The target is a DUF695 domain-containing protein from a Candidatus Lokiarchaeota archaeon, or possibly one domain of it. Its site spans a strand near the C-terminus, neighbouring strands, a flanking helix and the N-terminal segment.

Target sequence: MDKHILDYFNGKLYHKETIKNWQLPPFLEEQLGLDEYEYFFFTTSTEKEKHGNNHIHISLFPIKYDLVYLLEVETSTILPKLLHESLNLIKQAGKDIITSTGFCSSENLCYFGIFFSSKNVEQFDNLLDQIKKLENVHDALVFQYSCEGCKQI

Starting nanobody sequence: QVQLQESGGGLVAAGGSLRLSCAASGNTFSLYSMGWYRQAPGKERELVASIDTDGSTDYADSVKGRFTISRDNAKNTVYLAMASLKPEDTAVYYCAALAGSRRGGATLLPYSRSYWGQGTQVTVSS

All structures and binding outcomes here are computed, not measured. Numbering runs sequentially along each chain and follows no antibody scheme. Mutations always refer to the nanobody, whose CDR3 loop initially lies along target residues Leu141 to Tyr145, with CDR1 near target His4. Each round modifies the working design, the best so far, and is compared with it.

## Round 1

The CDR1 mutation p.Ser30Leu accompanies p.Gly105Trp and p.Tyr111Gly in CDR3. Ser30 grazes target His4, and Gly105 grazes target Gly11 and Gln144 to Ser146. Tyr111 rests on target Asp125, Leu128 and Asp129, hydrogen-bonding to the last.

The variant's predicted affinity is far lower, and no reliable placement emerges. Tryptophan may crowd the space beside the target, although the three effects cannot be separated.

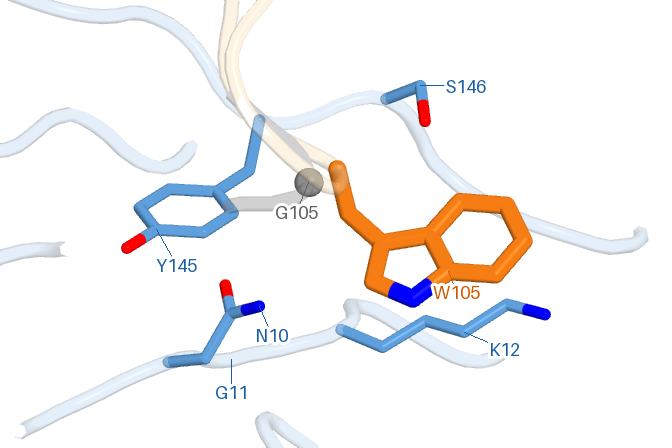
p.Gly105Trp near target Gly11, Tyr145 and Ser146, with the old side chain gray, the new one orange and target residues blue. The close-ups each come from a single predicted structure, whose polar contacts are dashed; the text counts only contacts that most of the models share.

## Round 2

Here p.Ser101Tyr is paired with p.Ala106Gly, both in CDR3. Ser101 has no lasting target contact, while Ala106 sits against target Leu6, Phe143 and Tyr145.

The computed verdict is greatly reduced binding, with no dependable pose. Glycine may cost both a snugly placed methyl group and some loop rigidity.

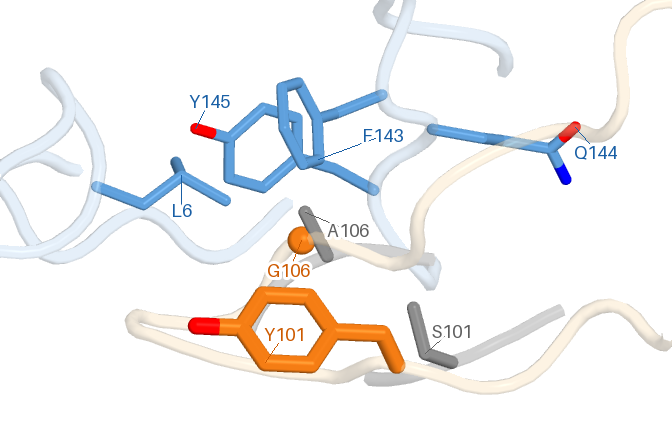
p.Ala106Gly and p.Ser101Tyr, with target Leu6, Phe143 and Tyr145.

## Round 3

This round introduces p.Thr28Phe, p.Leu109Phe and p.Tyr111Trp. Thr28 in CDR1 touches target Leu141, and Tyr111 lies on the target helix around Leu128. Leu109 nestles among target Tyr69, Phe124, Val142 and Gln144, with a backbone hydrogen bond to Val142.

Predicted binding is essentially unchanged, so the starting design stays. Phe28 spreads over a broader target patch, including His4, Glu72 and Glu74. Phe109 keeps the backbone bond and most hydrophobic partners, while Trp111 moves to target Val121. New packing may merely offset the lost helix contacts.

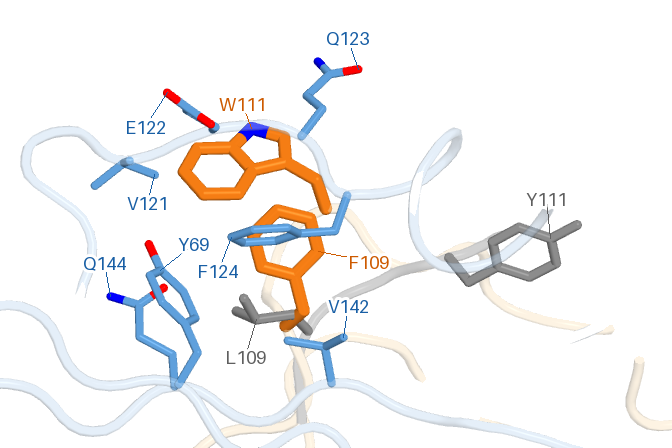
p.Leu109Phe and p.Tyr111Trp, with target Tyr69, Val121, Phe124 and Val142.

## Round 4

The mutations are p.Thr28Leu, p.Gly104Trp and p.Leu108Phe. Thr28 and Leu108 both contact target Leu141, with Leu108 also covering target Phe143. Gly104 skims target Leu6, Phe9 to Gly11, and Tyr145.

Modelled affinity falls sharply, and the nanobody cannot be placed with confidence. All three side chains grow, so crowding is plausible.

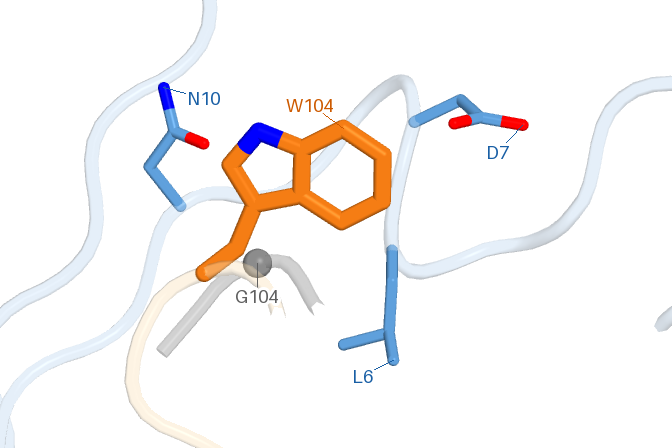
p.Gly104Trp beside target Leu6, Asp7 and Asn10.

## Round 5

Next, p.Gly105Asn is combined with p.Leu108Ala. Gly105 lies lightly against target Gly11 and Gln144 to Ser146, and Leu108 covers target Leu141 and Phe143.

The predicted result is much weaker binding, without a settled pose. Alanine probably leaves the hydrophobic strand surface poorly covered, and the loop may also need glycine at 105.

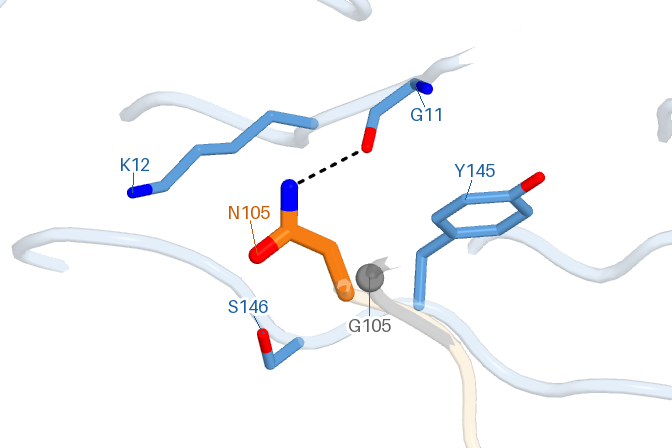
p.Gly105Asn near target Gly11, Tyr145 and Ser146.

## Round 6

The pair is p.Arg103Gln and p.Leu109Pro. Arg103 leans on target Leu6 and forms a salt bridge with target Asp7. Leu109 sits by target Tyr69 and Phe124, its backbone bonded to target Val142.

Computed binding is severely impaired, and no credible complex results. Proline lacks an amide hydrogen and fits strands poorly, so it likely disrupts backbone pairing.

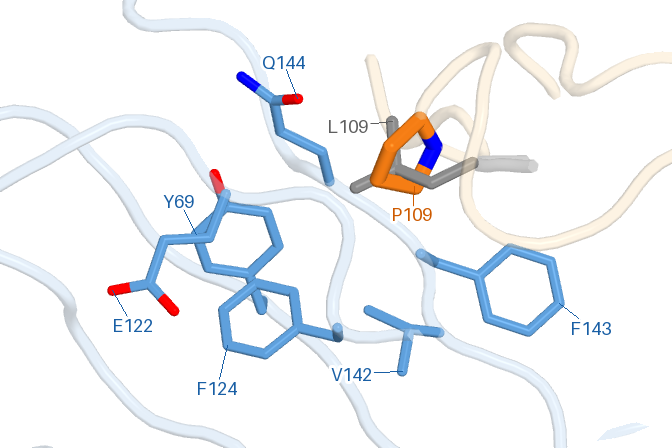
p.Leu109Pro among target Tyr69, Phe124 and Val142.

## Round 7

Adjacent residues change through p.Arg103Lys and p.Gly104Glu. Arg103 engages target Leu6 and Asp7, while Gly104 only brushes the surface around target Leu6 and Asn10.

The variant's expected affinity is far lower. Yet Lys103 preserves both the packing and the salt bridge, and Glu104 also reaches target Leu6, so contacts do not explain the loss. Backbone strain or a negative charge near target Asp7 might contribute.

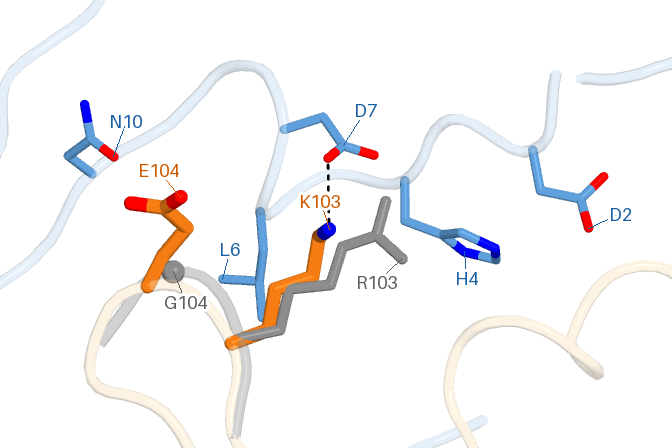
p.Arg103Lys and p.Gly104Glu, with target Leu6, Asp7 and Asn10.

## Round 8

This variant carries p.Thr28Val, p.Leu31Phe and p.Thr107Gln. In CDR1, Thr28 contacts target Leu141, and Leu31 contacts target His4 and Phe143. Thr107 pairs with target Gln144 through the backbone.

The model's verdict is greatly reduced binding. Gln107 keeps the backbone bond and Phe31 additionally reaches target Leu141, but Val28 now only grazes that residue. Nanobody Asn27 loses its hydrogen bond to target His4, as does nanobody Tyr111 with target Asp129. The larger ring may be nudging the loops out of position.

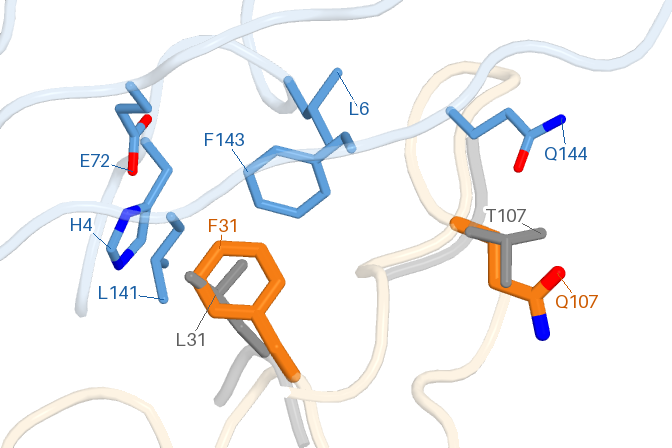
p.Leu31Phe and p.Thr107Gln, with target His4, Leu141, Phe143 and Gln144.

## Round 9

Here p.Leu31Phe joins p.Leu108Tyr and p.Leu109Gly. Leu31 touches target His4 and Phe143, Leu108 target Leu141 and Phe143, and Leu109 the target pocket around Tyr69 and Phe124.

Predicted binding is heavily impaired. Both aromatics contact target Leu141 and Phe143, while Gly109 retains only its backbone bond. The nanobody shifts, gaining a salt bridge from its Arg102 to target Glu148 but losing the hydrogen bonds from its Asn27 to target His4 and Glu74. Emptying the pocket probably removes an anchor.

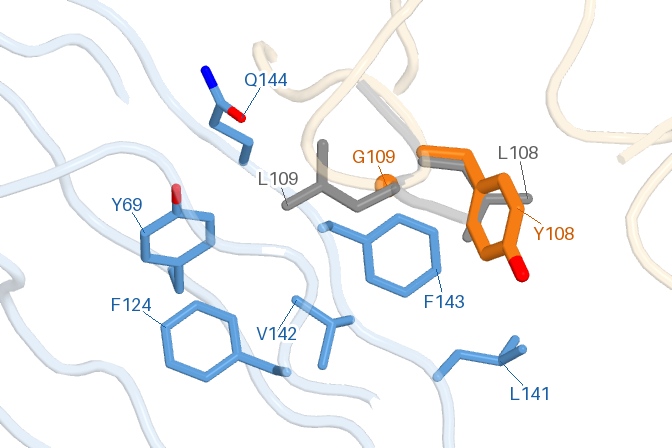
p.Leu109Gly and p.Leu108Tyr, with target Tyr69, Phe124, Leu141 and Phe143.

## Round 10

CDR3 receives p.Arg103Ile, p.Pro110Ala and p.Tyr111Lys. Arg103 contacts target Leu6 and Asp7, Pro110 just reaches target Asp125, and Tyr111 rests on target Asp125, Leu128 and Asp129.

Predicted affinity is higher, and this variant becomes the working design. Ile103 keeps target Leu6 without the salt bridge, Ala110 forms a backbone hydrogen bond with target Val142, and Lys111 turns onto target Leu141. Replacing proline frees an amide hydrogen and plausibly extends strand pairing, though no mutation is tested alone.

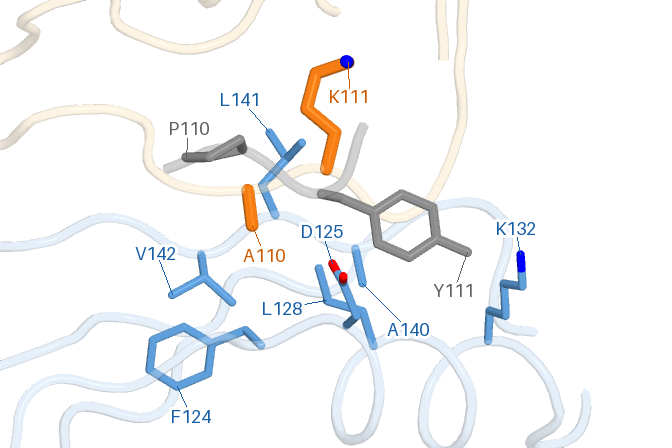
p.Tyr111Lys and p.Pro110Ala, with target Asp125, Leu128, Leu141 and Val142.

## Round 11

The mutations are p.Leu108Asp and p.Ser112Gly. Leu108 covers target Leu141 and Phe143. In the working design, Ser112 lies against target Leu128, Lys132 and Ala140, and hydrogen-bonds to target Lys132, Asp139 and Ala140.

The computed outcome is much weaker binding, with no trustworthy pose. Burying a charge against hydrophobic residues is likely costly, and glycine may loosen the paired strand.

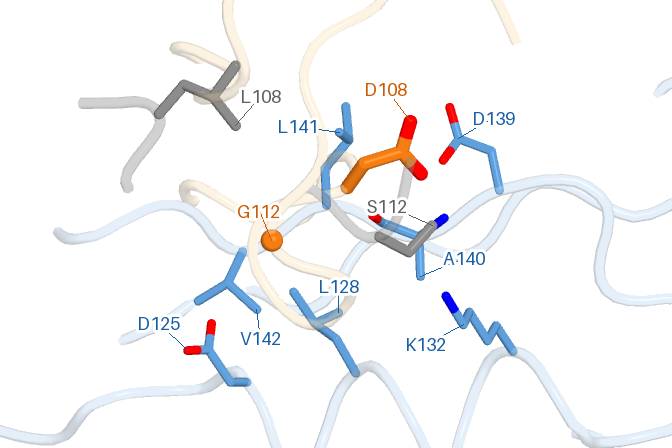
p.Ser112Gly and p.Leu108Asp laid onto the earlier pose, with target Leu128, Lys132, Ala140 and Leu141.

## Round 12

This round combines p.Leu109Ile and p.Ser112Leu. Leu109 contacts target Tyr69 and Phe124 and bonds to the backbone of target Val142. Ser112 makes its polar contacts beside target Leu128.

Modelled binding is improved, and both mutations enter the working design. Ile109 adds packing on target Val142 and Gln144. Leu112 gives up serine's other hydrogen bonds but keeps the backbone pairing with target Ala140, while resting on target Leu128, Lys132 and Asp139. Isoleucine's preference for strands and leucine's larger nonpolar surface may both help.

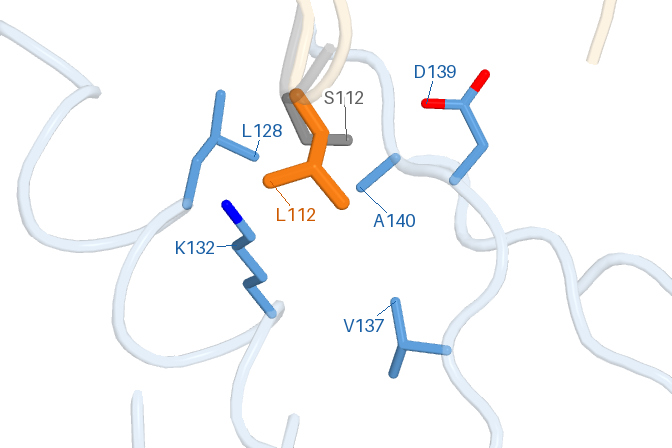
p.Ser112Leu among target Leu128, Lys132, Asp139 and Ala140.

## Round 13

The set is p.Ser30Ala, p.Gly105Lys and p.Leu112Tyr. Ser30 brushes target His4, and Gly105 target Gln144 to Ser146. Leu112 sits between target Leu128, Lys132 and Ala140.

Expected affinity drops steeply, and the placement is unresolved. Tyrosine may be too large for this recess, or position 105 may again resist a side chain.

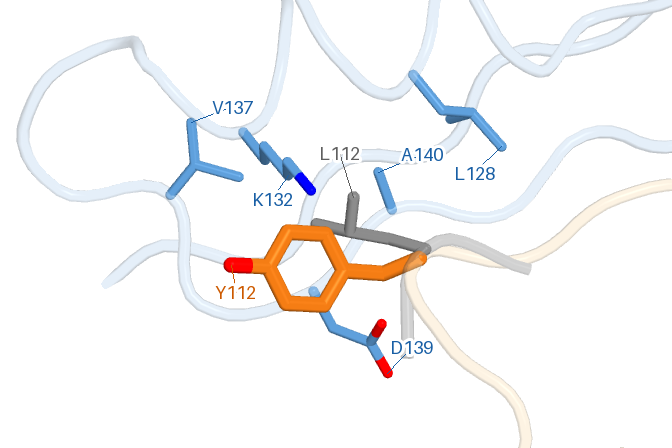
p.Leu112Tyr near target Leu128, Lys132 and Ala140.

## Round 14

Here p.Ile103Pro accompanies p.Leu112Phe. Ile103 rests on target Leu6, and Leu112 on target Leu128, Lys132, Asp139 and Ala140.

The predicted verdict is greatly reduced binding, with no reliable complex. This is consistent with a poor fit for rings at 112, although proline could also distort the loop.

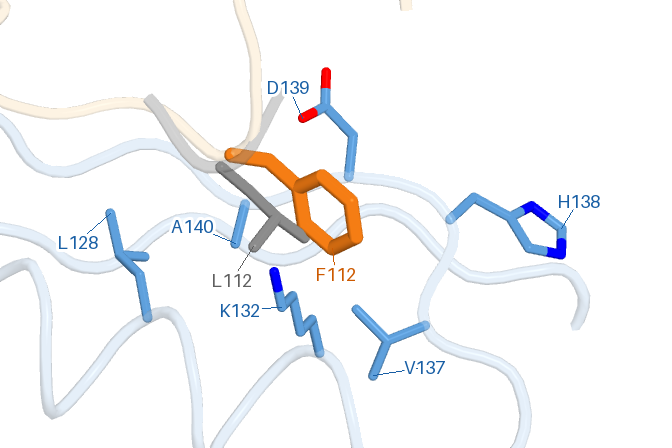
p.Leu112Phe near target Leu128, Lys132 and Ala140.

## Round 15

The mutations are p.Ile103Arg, p.Thr107Ser and p.Leu108Asp. Ile103 touches target Leu6, Thr107 pairs with the backbone of target Gln144, and Leu108 covers target Leu141 and Phe143.

Computed binding is severely impaired, and no convincing pose is found. Arginine was accommodated at 103 in the starting design and serine is a modest change, so aspartate on the hydrophobic strand is the likeliest cause.

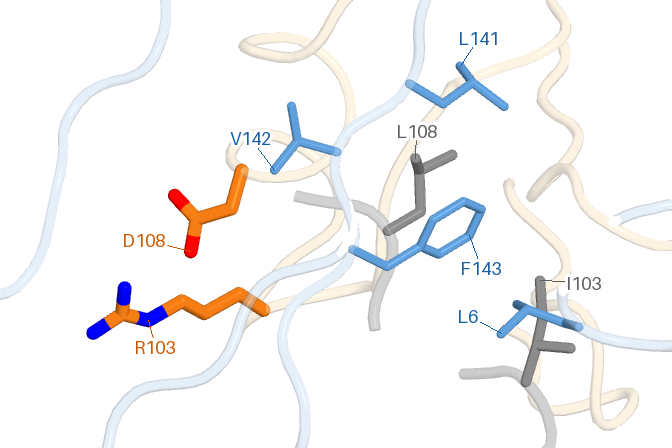
p.Leu108Asp and p.Ile103Arg laid onto the earlier pose, with target Leu6, Leu141 and Phe143.

## Final design and target preferences

The best design is that of round 12, carrying p.Arg103Ile, p.Leu109Ile, p.Pro110Ala, p.Tyr111Lys and p.Ser112Leu. It is predicted to bind far better than the start, through a confidently modelled interface.

Final nanobody sequence: QVQLQESGGGLVAAGGSLRLSCAASGNTFSLYSMGWYRQAPGKERELVASIDTDGSTDYADSVKGRFTISRDNAKNTVYLAMASLKPEDTAVYYCAALAGSRIGGATLIAKLRSYWGQGTQVTVSS

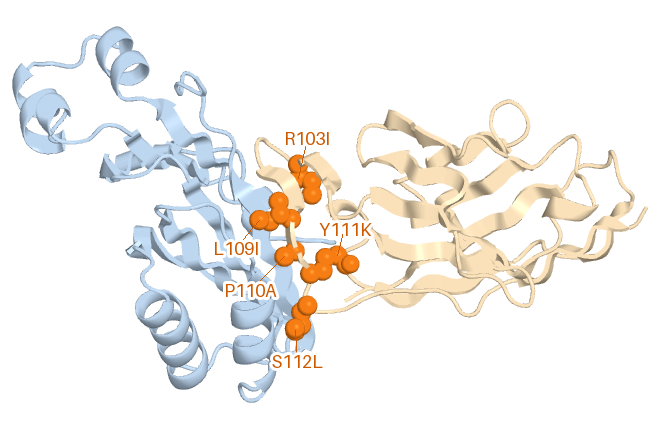
The final complex, with the target pale blue, the nanobody pale orange and side chains that differ from the start as orange spheres.

The predictions favor a CDR3 that runs as a strand beside the target's own. Its backbone pairs with target Gln144 at position 107, Val142 at 109 and 110, and Ala140 at 112. Medium-sized aliphatic side chains suit it: Leu108 over target Leu141 and Phe143, Ile109 by target Tyr69 and Phe124, and Leu112 by target Leu128 and Lys132. Ala106 fits against target Phe143 and Tyr145, and Ile103 covers target Leu6 without needing a salt bridge. In CDR1, Asn27 and Leu31 hold target His4.

The predictions disfavor proline within the paired strand, glycine at 106, 109 or 112, aromatic rings at 31 or 112, and replacing Gly104, Gly105 or Leu108, especially the last with aspartate. Because every round changes several residues, these preferences remain inferences.